Designing a nanobody against Pseudomonas aeruginosa holo-ACP synthase

Target sequence: MPESIIKGHGLDIVDVDEFATLFSGEKITFLSRYFTEKELSATPNDQRRFSRLAGRFAAKEATLKALMTAWGDGVSFTDVEILNHSTGAPWVRLHRKLDALAKDKGISEFHISISHTEKLAVASSIAISAS

Starting nanobody, numbered sequentially along the chain: QVQLVESGGGSVQPGGSLRLSCVVSGYTISGLYTGWFRQVPGKGLEWVSGIKWSEGTTYYADSVKGRFTISQDNAKNTVYLQMNSLKPEDTAMYYCAARDSNYRYPLLFQYWGKGTQVTVSS

Structure prediction before any mutation:
């Protein structure tokens, strides 16, 4: 049987209030700079929206750490897309150069976990190869 | 309060050149990591170029390598993007963005300009 090998691990913590402040008022339109339309439409527009978005942002950061890539290497913020299965469990879609980088490193998938309180969002991302 | 003001956008024919400027006020540019982003309506934000002030290291998206040059002038608190050999696909709203060099969220930019339009068409 092929063995899965851990290729990397990333962890990130985001202060929810600080994150939300960056998008307050007229800056709400800046969300599309960091999130795809799918990510934004999948996040209910209620009072927990920013803790959920902070969690997705943390997951993007954790995934980049798991890839061991430097910020600024042609990476768009939306090249790491955090989506949900019908069960609600999160998963990662990579685009463009990040997808190519993951393939070059032999990474077949990422296992991510996201948790948040009203004050903090935390995410972990484990990069896994298929033998 | 940190402010970023872009200028230098405009209309140009393919093969032409433009130089974008981003003037930073309210913070010393040497304490910032700065970059240029662009967005076509209906599409996601695309990173174009960045510069690490403390190291002077420059970074470019593959689509602009060899055509664009980022630089900075510390005396004027200004970051420049020299754009040569412009193509229609370079048409976008260009934003200057910055974060504190020690900001704990390296992908999240704290400060954004309002943008300057670049249009490349015949």
């Amino acid at each position: 049987m092929p063995e899965s090998i851990i290729k990397g691990h990333g962890l990130d913590i985001v202060d929810v209030d600080e994150f939300a402040t960056l998008f307050s008022g007229e800056k709400i339109t800046f969300l599309s700079r960091y999130f795809t339309e799918k990510e934004l439409s999948a996040t209910p527009n209620d009072q927990r929206r920013f803790s959920r978005l902070a969690g997705r942002f943390a997951a993007k950061e954790a995934t980049l750490k798991a890839l061991m890539t430097a910020w600024g290497d042609g990476v768009s913020f939306t090249d790491v897309e955090i989506l949900n299965h019908s069960t609600g469990a999160p998963w990662v879609r990579l685009h463009r150069k990040l997808d190519a980088l993951a393939k070059d490193k032999g990474i077949s998938e990422f296992h991510i976990s996201i948790s948040h309180t009203e004050k903090l969002a935390v995410a972990s991302s484990i990069a896994i190869s298929a033998s | 309060q940190v402010q970023l003001v872009e200028s230098g956008g405009g209309s140009v024919q393919p093969g032409g050149s433009l130089r974008l400027s981003c003037v930073v006020s309210g913070y010393t540019i040497s304490g910032l990591y700065t970059g240029w982003f662009r967005q076509v309506p209906g599409k996601g934000l695309e990173w174009v170029s960045g510069i690490k002030w403390s190291e002077g290291t420059t970074y470019y998206a593959d689509s602009v390598k060899g055509r664009f040059t980022i630089s900075q002038d510390n005396a004027k608190n200004t970051v420049y993007l020299q754009m040569n050999s412009l193509k229609p696909e370079d048409t976008a709203m260009y934003y200057c963005a910055a974060r504190d060099s020690n900001y704990r969220y390296p992908l999240l930019f704290q400060y954004w300009g309002k943008g300057t339009q670049v249009t490349v068409s015949s």

All structures and binding outcomes here are predictions from modeling, not measurements.

Problem: How does Y103S/Y105V/P106K/L107H, in the binder's CDR3 loop, compare with the starting design?

Solution: It ranks higher and becomes the reference, the design that further changes build on. S103 gains a hydrogen bond to target E18. V105 gives up a hydrogen bond to the target's D15 backbone but packs against E18 as well as V14. H107 loses target L64, keeps W71 and F77, and adds a hydrogen bond to E61, while K106 makes little contact. Polar partners for the two glutamates may explain the gain, though no change is isolated.

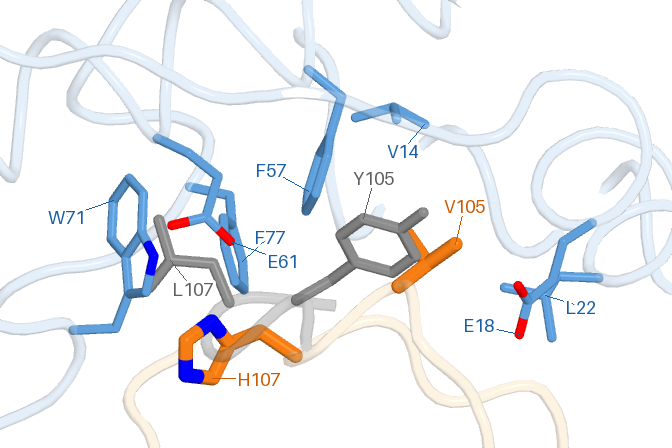
L107H and Y105V near target V14, E18, E61 and W71, with old side chains gray, new ones orange and target residues blue. Throughout, dashed lines are the polar contacts of just the one model drawn; the text counts only contacts that most of the models share.

Problem: What does S103R/R104L/H107K do?

Solution: Predicted affinity decreases. R103 forms a salt bridge with target E18, but L104 forfeits the arginine's salt bridges to target D15 and E18. K107 packs where histidine did, without the hydrogen bond to target E61. The new charge pair apparently cannot cover these losses.

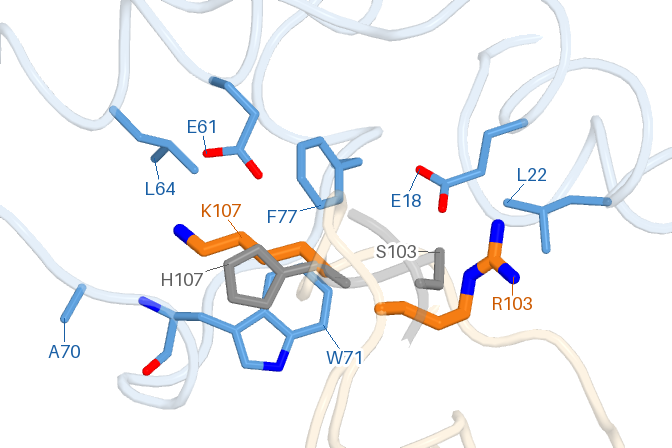
H107K and S103R with target E18, E61, W71 and F77.

Problem: Where does R104I/L108D/F109R rank?

Solution: It ranks far lower, and no reliable pose emerges. In the reference, binder L108 lies against target F19, L22, F23, Y34 and F57. Burying a charged aspartate in this hydrophobic pocket is probably costly, and isoleucine cannot make the salt bridges of R104.

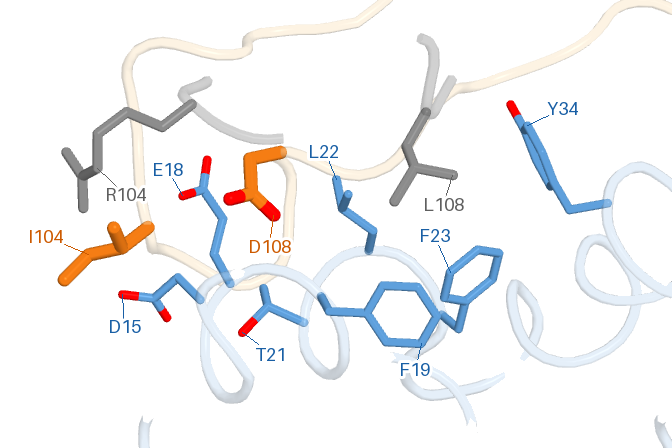
L108D and R104I laid onto the reference pose, near target D15, E18, F19 and L22.

Problem: How does S103D/R104K/K106R/F109Y fare?

Solution: The variant is predicted to be deleterious. Its placement is too uncertain to read contacts from. Three changes are chemically conservative, whereas S103D puts a negative charge where serine bonded to target E18, so repulsion is one possible cause.

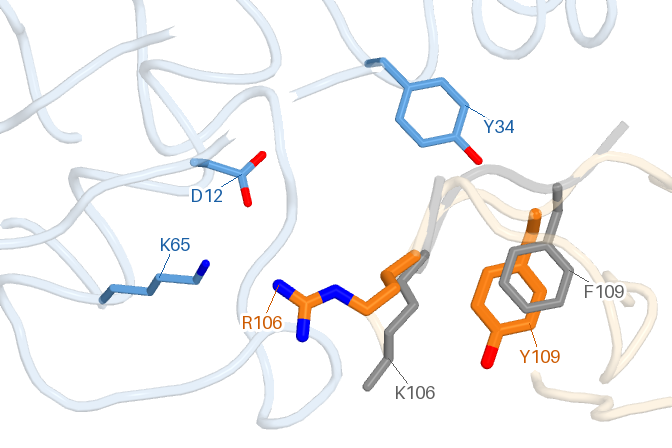
K106R and F109Y with target D12, Y34 and K65.

Problem: What follows from S103Y/F109K/Q110A?

Solution: Predicted affinity decreases, and the binder shifts. Position 103 trades its hydrogen bond to target E18 for packing on A70. K109 pairs with target E18 in place of the backbone hydrogen bond to Y34, and position 110 moves from target L22 to W71. New contacts from binder Y33 and F37 do not seem to compensate.

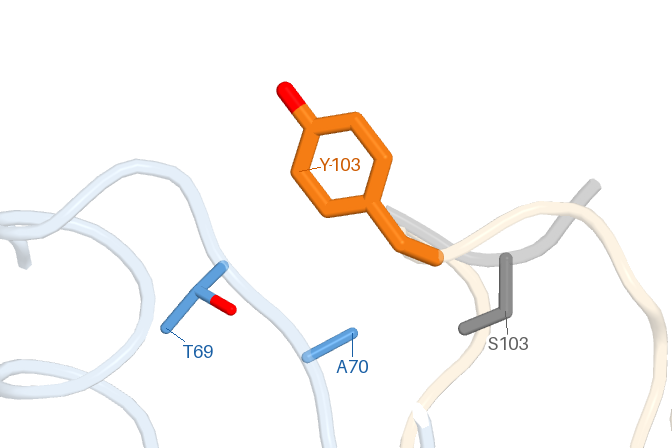
S103Y near target T69 and A70, with the old binder laid onto the new pose.

Problem: How does R104K/K106G/L108Y/Y111T compare with the reference?

Solution: It ranks far lower, with no dependable model of the complex. Tyrosine may be too bulky and polar for the pocket that L108 occupies. The variant also removes the arginine paired with target D15 and E18, and the tyrosine ring resting on target K27.

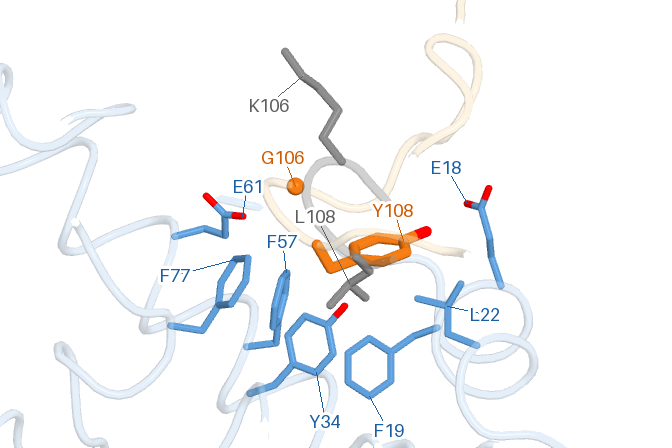
L108Y and K106G with target F19, L22, Y34, F57 and E61.

Problem: What is the effect of R104K/H107Y/L108W?

Solution: Predicted affinity decreases sharply, and the binder cannot be placed with confidence. Larger rings at 107 and 108 plausibly crowd the space that histidine fills beside target E61 and leucine fills beside F57. Lysine keeps the charge at 104 but may not reproduce arginine's bonding geometry.

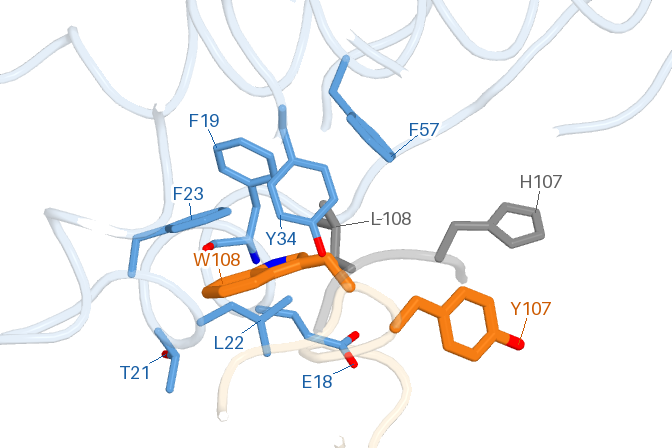
L108W and H107Y laid onto the reference pose, near target F19, L22, Y34 and F57.

Problem: What happens with S103A/R104S/L108S?

Solution: These changes are predicted to be strongly deleterious and leave the pose unresolved. Alanine lacks the hydroxyl that bonded to target E18, S104 has no charge, and S108 offers the pocket little hydrophobic surface. Any of these losses could contribute.

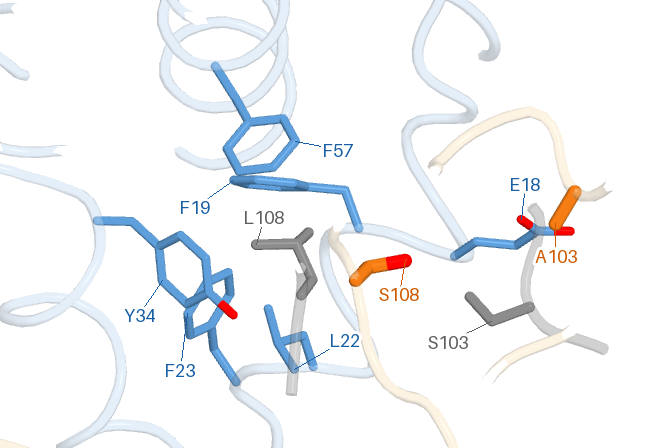
L108S and S103A with target E18, F19, L22 and F57.

Problem: Where does T34I/N102S/L108V rank?

Solution: It ranks higher and is the new reference. Binder positions 34, in CDR1, and 102 have no lasting target contact before or after. V108 keeps target L22, F23, Y34 and F57 but no longer reaches F19. The pocket appears to accept a smaller branched side chain, although the contacts do not explain the gain.

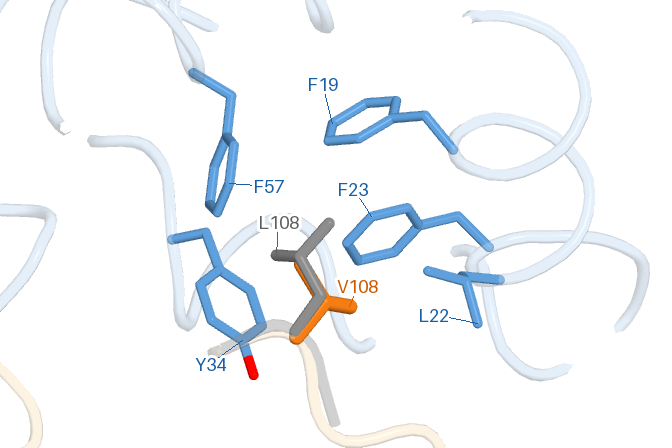
L108V among target F19, L22, F23, Y34 and F57.

Problem: What does V105Y/H107Q/V108L/Q110E do?

Solution: Predicted affinity decreases. E110 gains a salt bridge to target K27, and L108 reaches F19 again. However, Q107 loses the hydrogen bond to target E61, and Y105 exchanges packing on target E18, F19 and L22 for a bond to the D15 backbone. Binder S103 also loses its bond to target E18, and R104 its salt bridge to D15. Looser engagement of these acidic residues probably outweighs the gains.

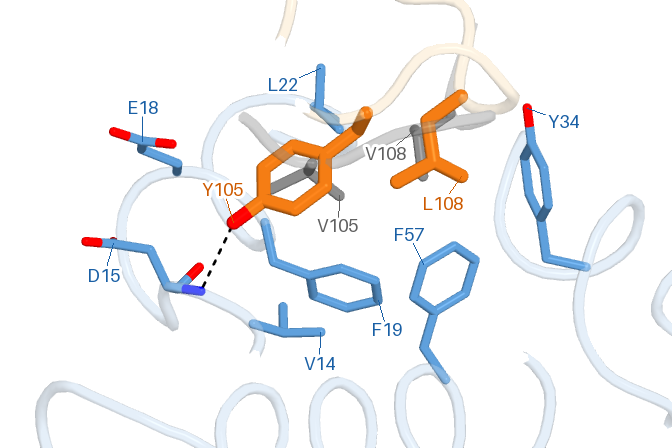
V105Y and V108L with target V14, D15, E18, F19 and L22.

Problem: How does V105H/K106Y/V108I/F109M fare?

Solution: This variant ranks lower. I108 fills the pocket and M109 keeps the backbone hydrogen bond to target Y34, so the cause may lie elsewhere. H105 bonds to target D12 but leaves E18, F19 and L22, while Y106 finds no steady partner. Binder R104 loses its salt bridge to target D15 and its backbone bond to E18, which new framework contacts with target F77 apparently do not offset.

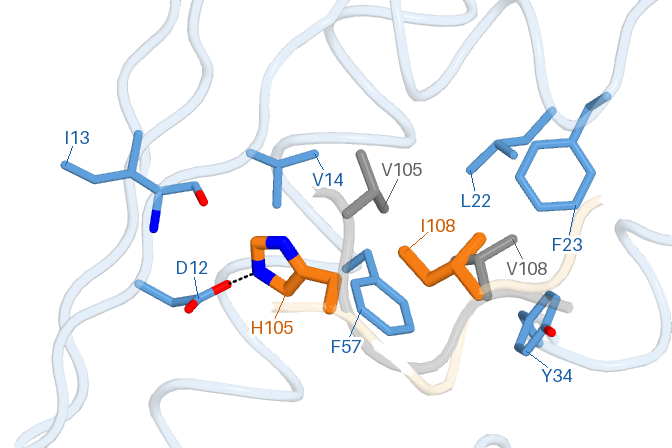
V108I and V105H with target D12, V14, L22 and F57.

Problem: What follows from S103R/K106R/V108G/Y111S?

Solution: Predicted affinity decreases greatly, with no trustworthy pose. Glycine has no side chain to fill the pocket in place of V108, and it may loosen the loop. The serine that bonded to target E18 and the ring that lay on target K27 are also gone.

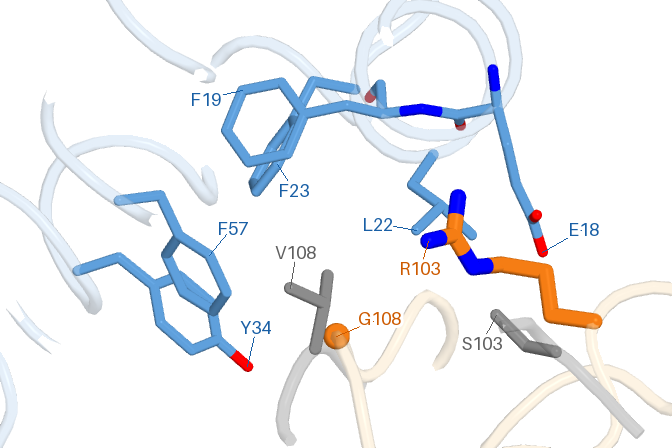
V108G and S103R laid onto the reference pose, near target E18, L22, Y34 and F57.

Problem: What is the effect of Y33R/V105Y/H107G?

Solution: The combination is predicted to be strongly deleterious, and the pose shifts. G107 only grazes target Y34, W71 and F77, losing histidine's packing and its hydrogen bonds to Y34 and E61, which is probably the main cost. Y105 bonds to target E18 but leaves V14 and F19. Binder position 33, in CDR1, has no steady contact in either form.

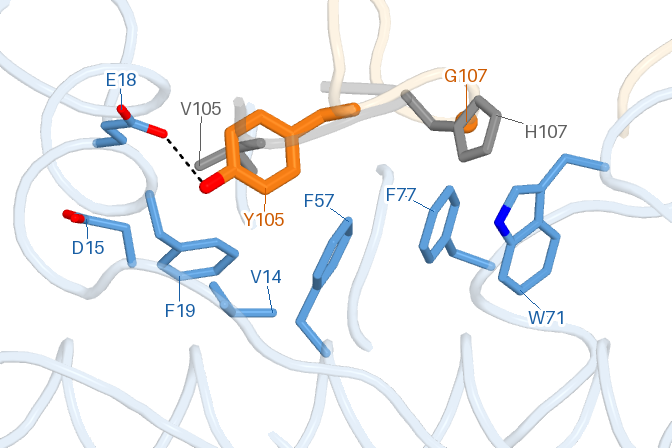
V105Y and H107G with target V14, E18, W71 and F77.

Problem: How does S103T/H107L/F109L/Y111W compare with the reference?

Solution: It ranks far lower and docks differently. T103 and W111 lose touch with target E18 and K27, respectively. L107 leaves target W71 and F77 for K65, bonding to E61 through its backbone, while L109 keeps the backbone bond to target Y34. With the whole binder repositioned, no single cause can be assigned.

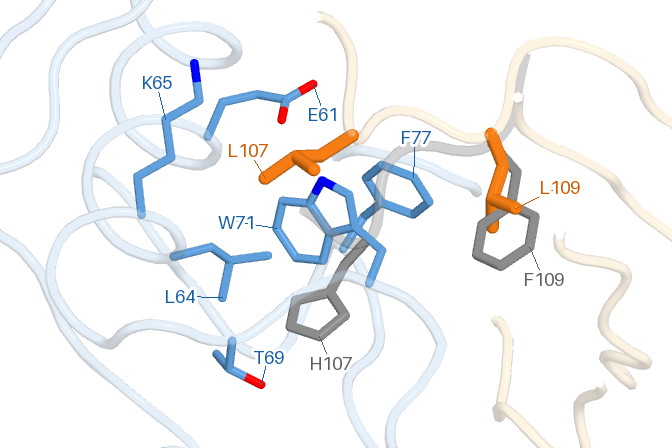
H107L and F109L near target E61, K65, W71 and F77, with the old binder laid onto the new pose.

Problem: What happens with Y33R/W53G/R99V/F109Y?

Solution: Predicted affinity increases, making this the reference. Binder positions 33 and 53, in CDR1 and CDR2, still make no steady contact, and V99 only brushes target L22. Y109 retains the backbone bond to target Y34, while binder Q110 gains a hydrogen bond to the target's T21 backbone. The loop may settle differently, but the contacts explain little. Y33R and F109Y both appeared in lower-ranking variants, which shows why a group's result cannot be assigned to each member.

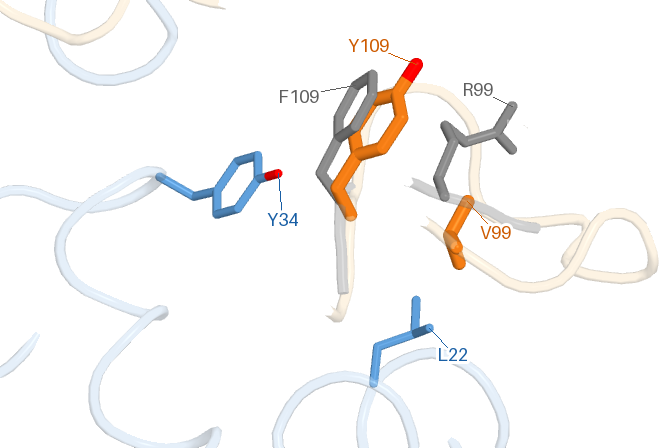
F109Y and R99V with target L22 and Y34.

Problem: Where does S103E/R104K/V108H/Y111S rank?

Solution: It ranks far lower, and its position on the target is uncertain. E103 may repel target E18, which serine bonded to, and H108 brings a polar ring to valine's hydrophobic pocket. Replacing R104 and Y111 could further disturb contacts with target D15, E18 and K27.

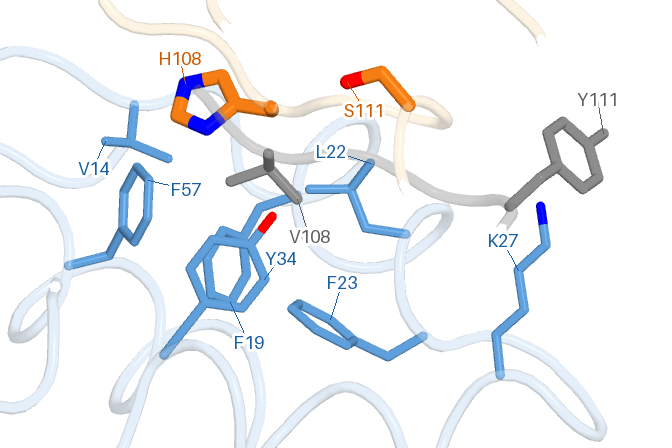
V108H and Y111S with target L22, F23, K27, Y34 and F57.

Problem: What does S103Q/V105L/Y109G do?

Solution: Predicted affinity decreases steeply, without a reliable pose. The longer side chains at 103 and 105 may fit poorly where serine and valine met target E18. Glycine could still offer a backbone bond to target Y34, but its flexibility may unsettle the loop.

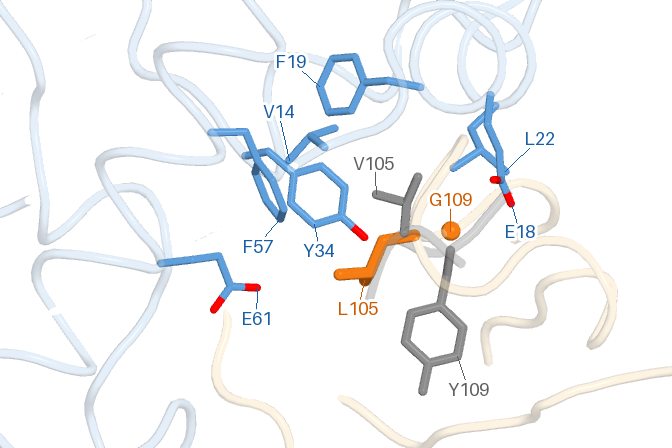
V105L and Y109G laid onto the reference pose, near target V14, E18, L22 and Y34.

The best design overall carries Y33R/T34I/W53G/R99V/N102S/Y103S/Y105V/P106K/L107H/L108V/F109Y. It ranks far higher than the start, and its interface is predicted with moderate confidence.

Final sequence: QVQLVESGGGSVQPGGSLRLSCVVSGYTISGLRIGWFRQVPGKGLEWVSGIKGSEGTTYYADSVKGRFTISQDNAKNTVYLQMNSLKPEDTAMYYCAAVDSSSRVKHVYQYWGKGTQVTVSS

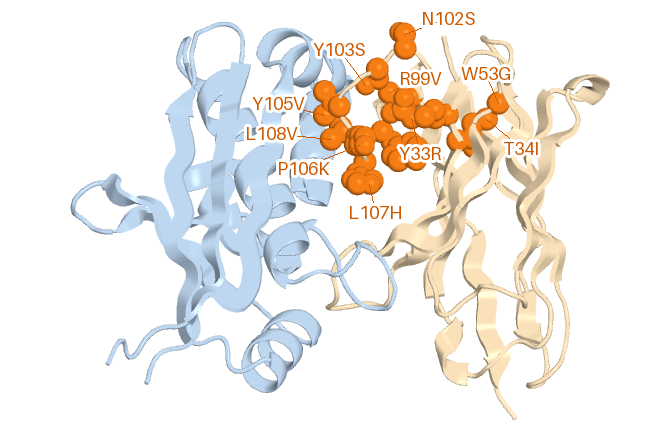
The final complex, with the target pale blue, the binder pale orange and side chains that differ from the start as orange spheres.

The predictions favor a CDR3 that pairs with the target's acidic residues while fitting compact side chains against its hydrophobic ones. On the polar side, that means a small hydrogen-bonding serine at 103 for target E18, arginine at 104 for D15 and E18, and histidine at 107 to bond with E61 while lying against W71 and F77. On the hydrophobic side, valine suits both 105, against target V14, F19 and L22, and 108, against L22, F23, Y34 and F57, where leucine also fits.

Around this core, binder 109 bonds to target Y34 through its backbone, Q110 and Y111 rest on target K27, and W112 covers target F30, R33 and Y34. Framework residues E46, D62 and S63 meet the target loop around D73.

The predictions disfavor charged, polar or aromatic residues and glycine at 108, larger residues at 103 and 105, and replacement of R104 or H107. Because every variant combines several changes, these preferences are inferences, but they suggest that a new salt bridge is seldom worth disturbing the existing contacts with target D15, E18 and E61.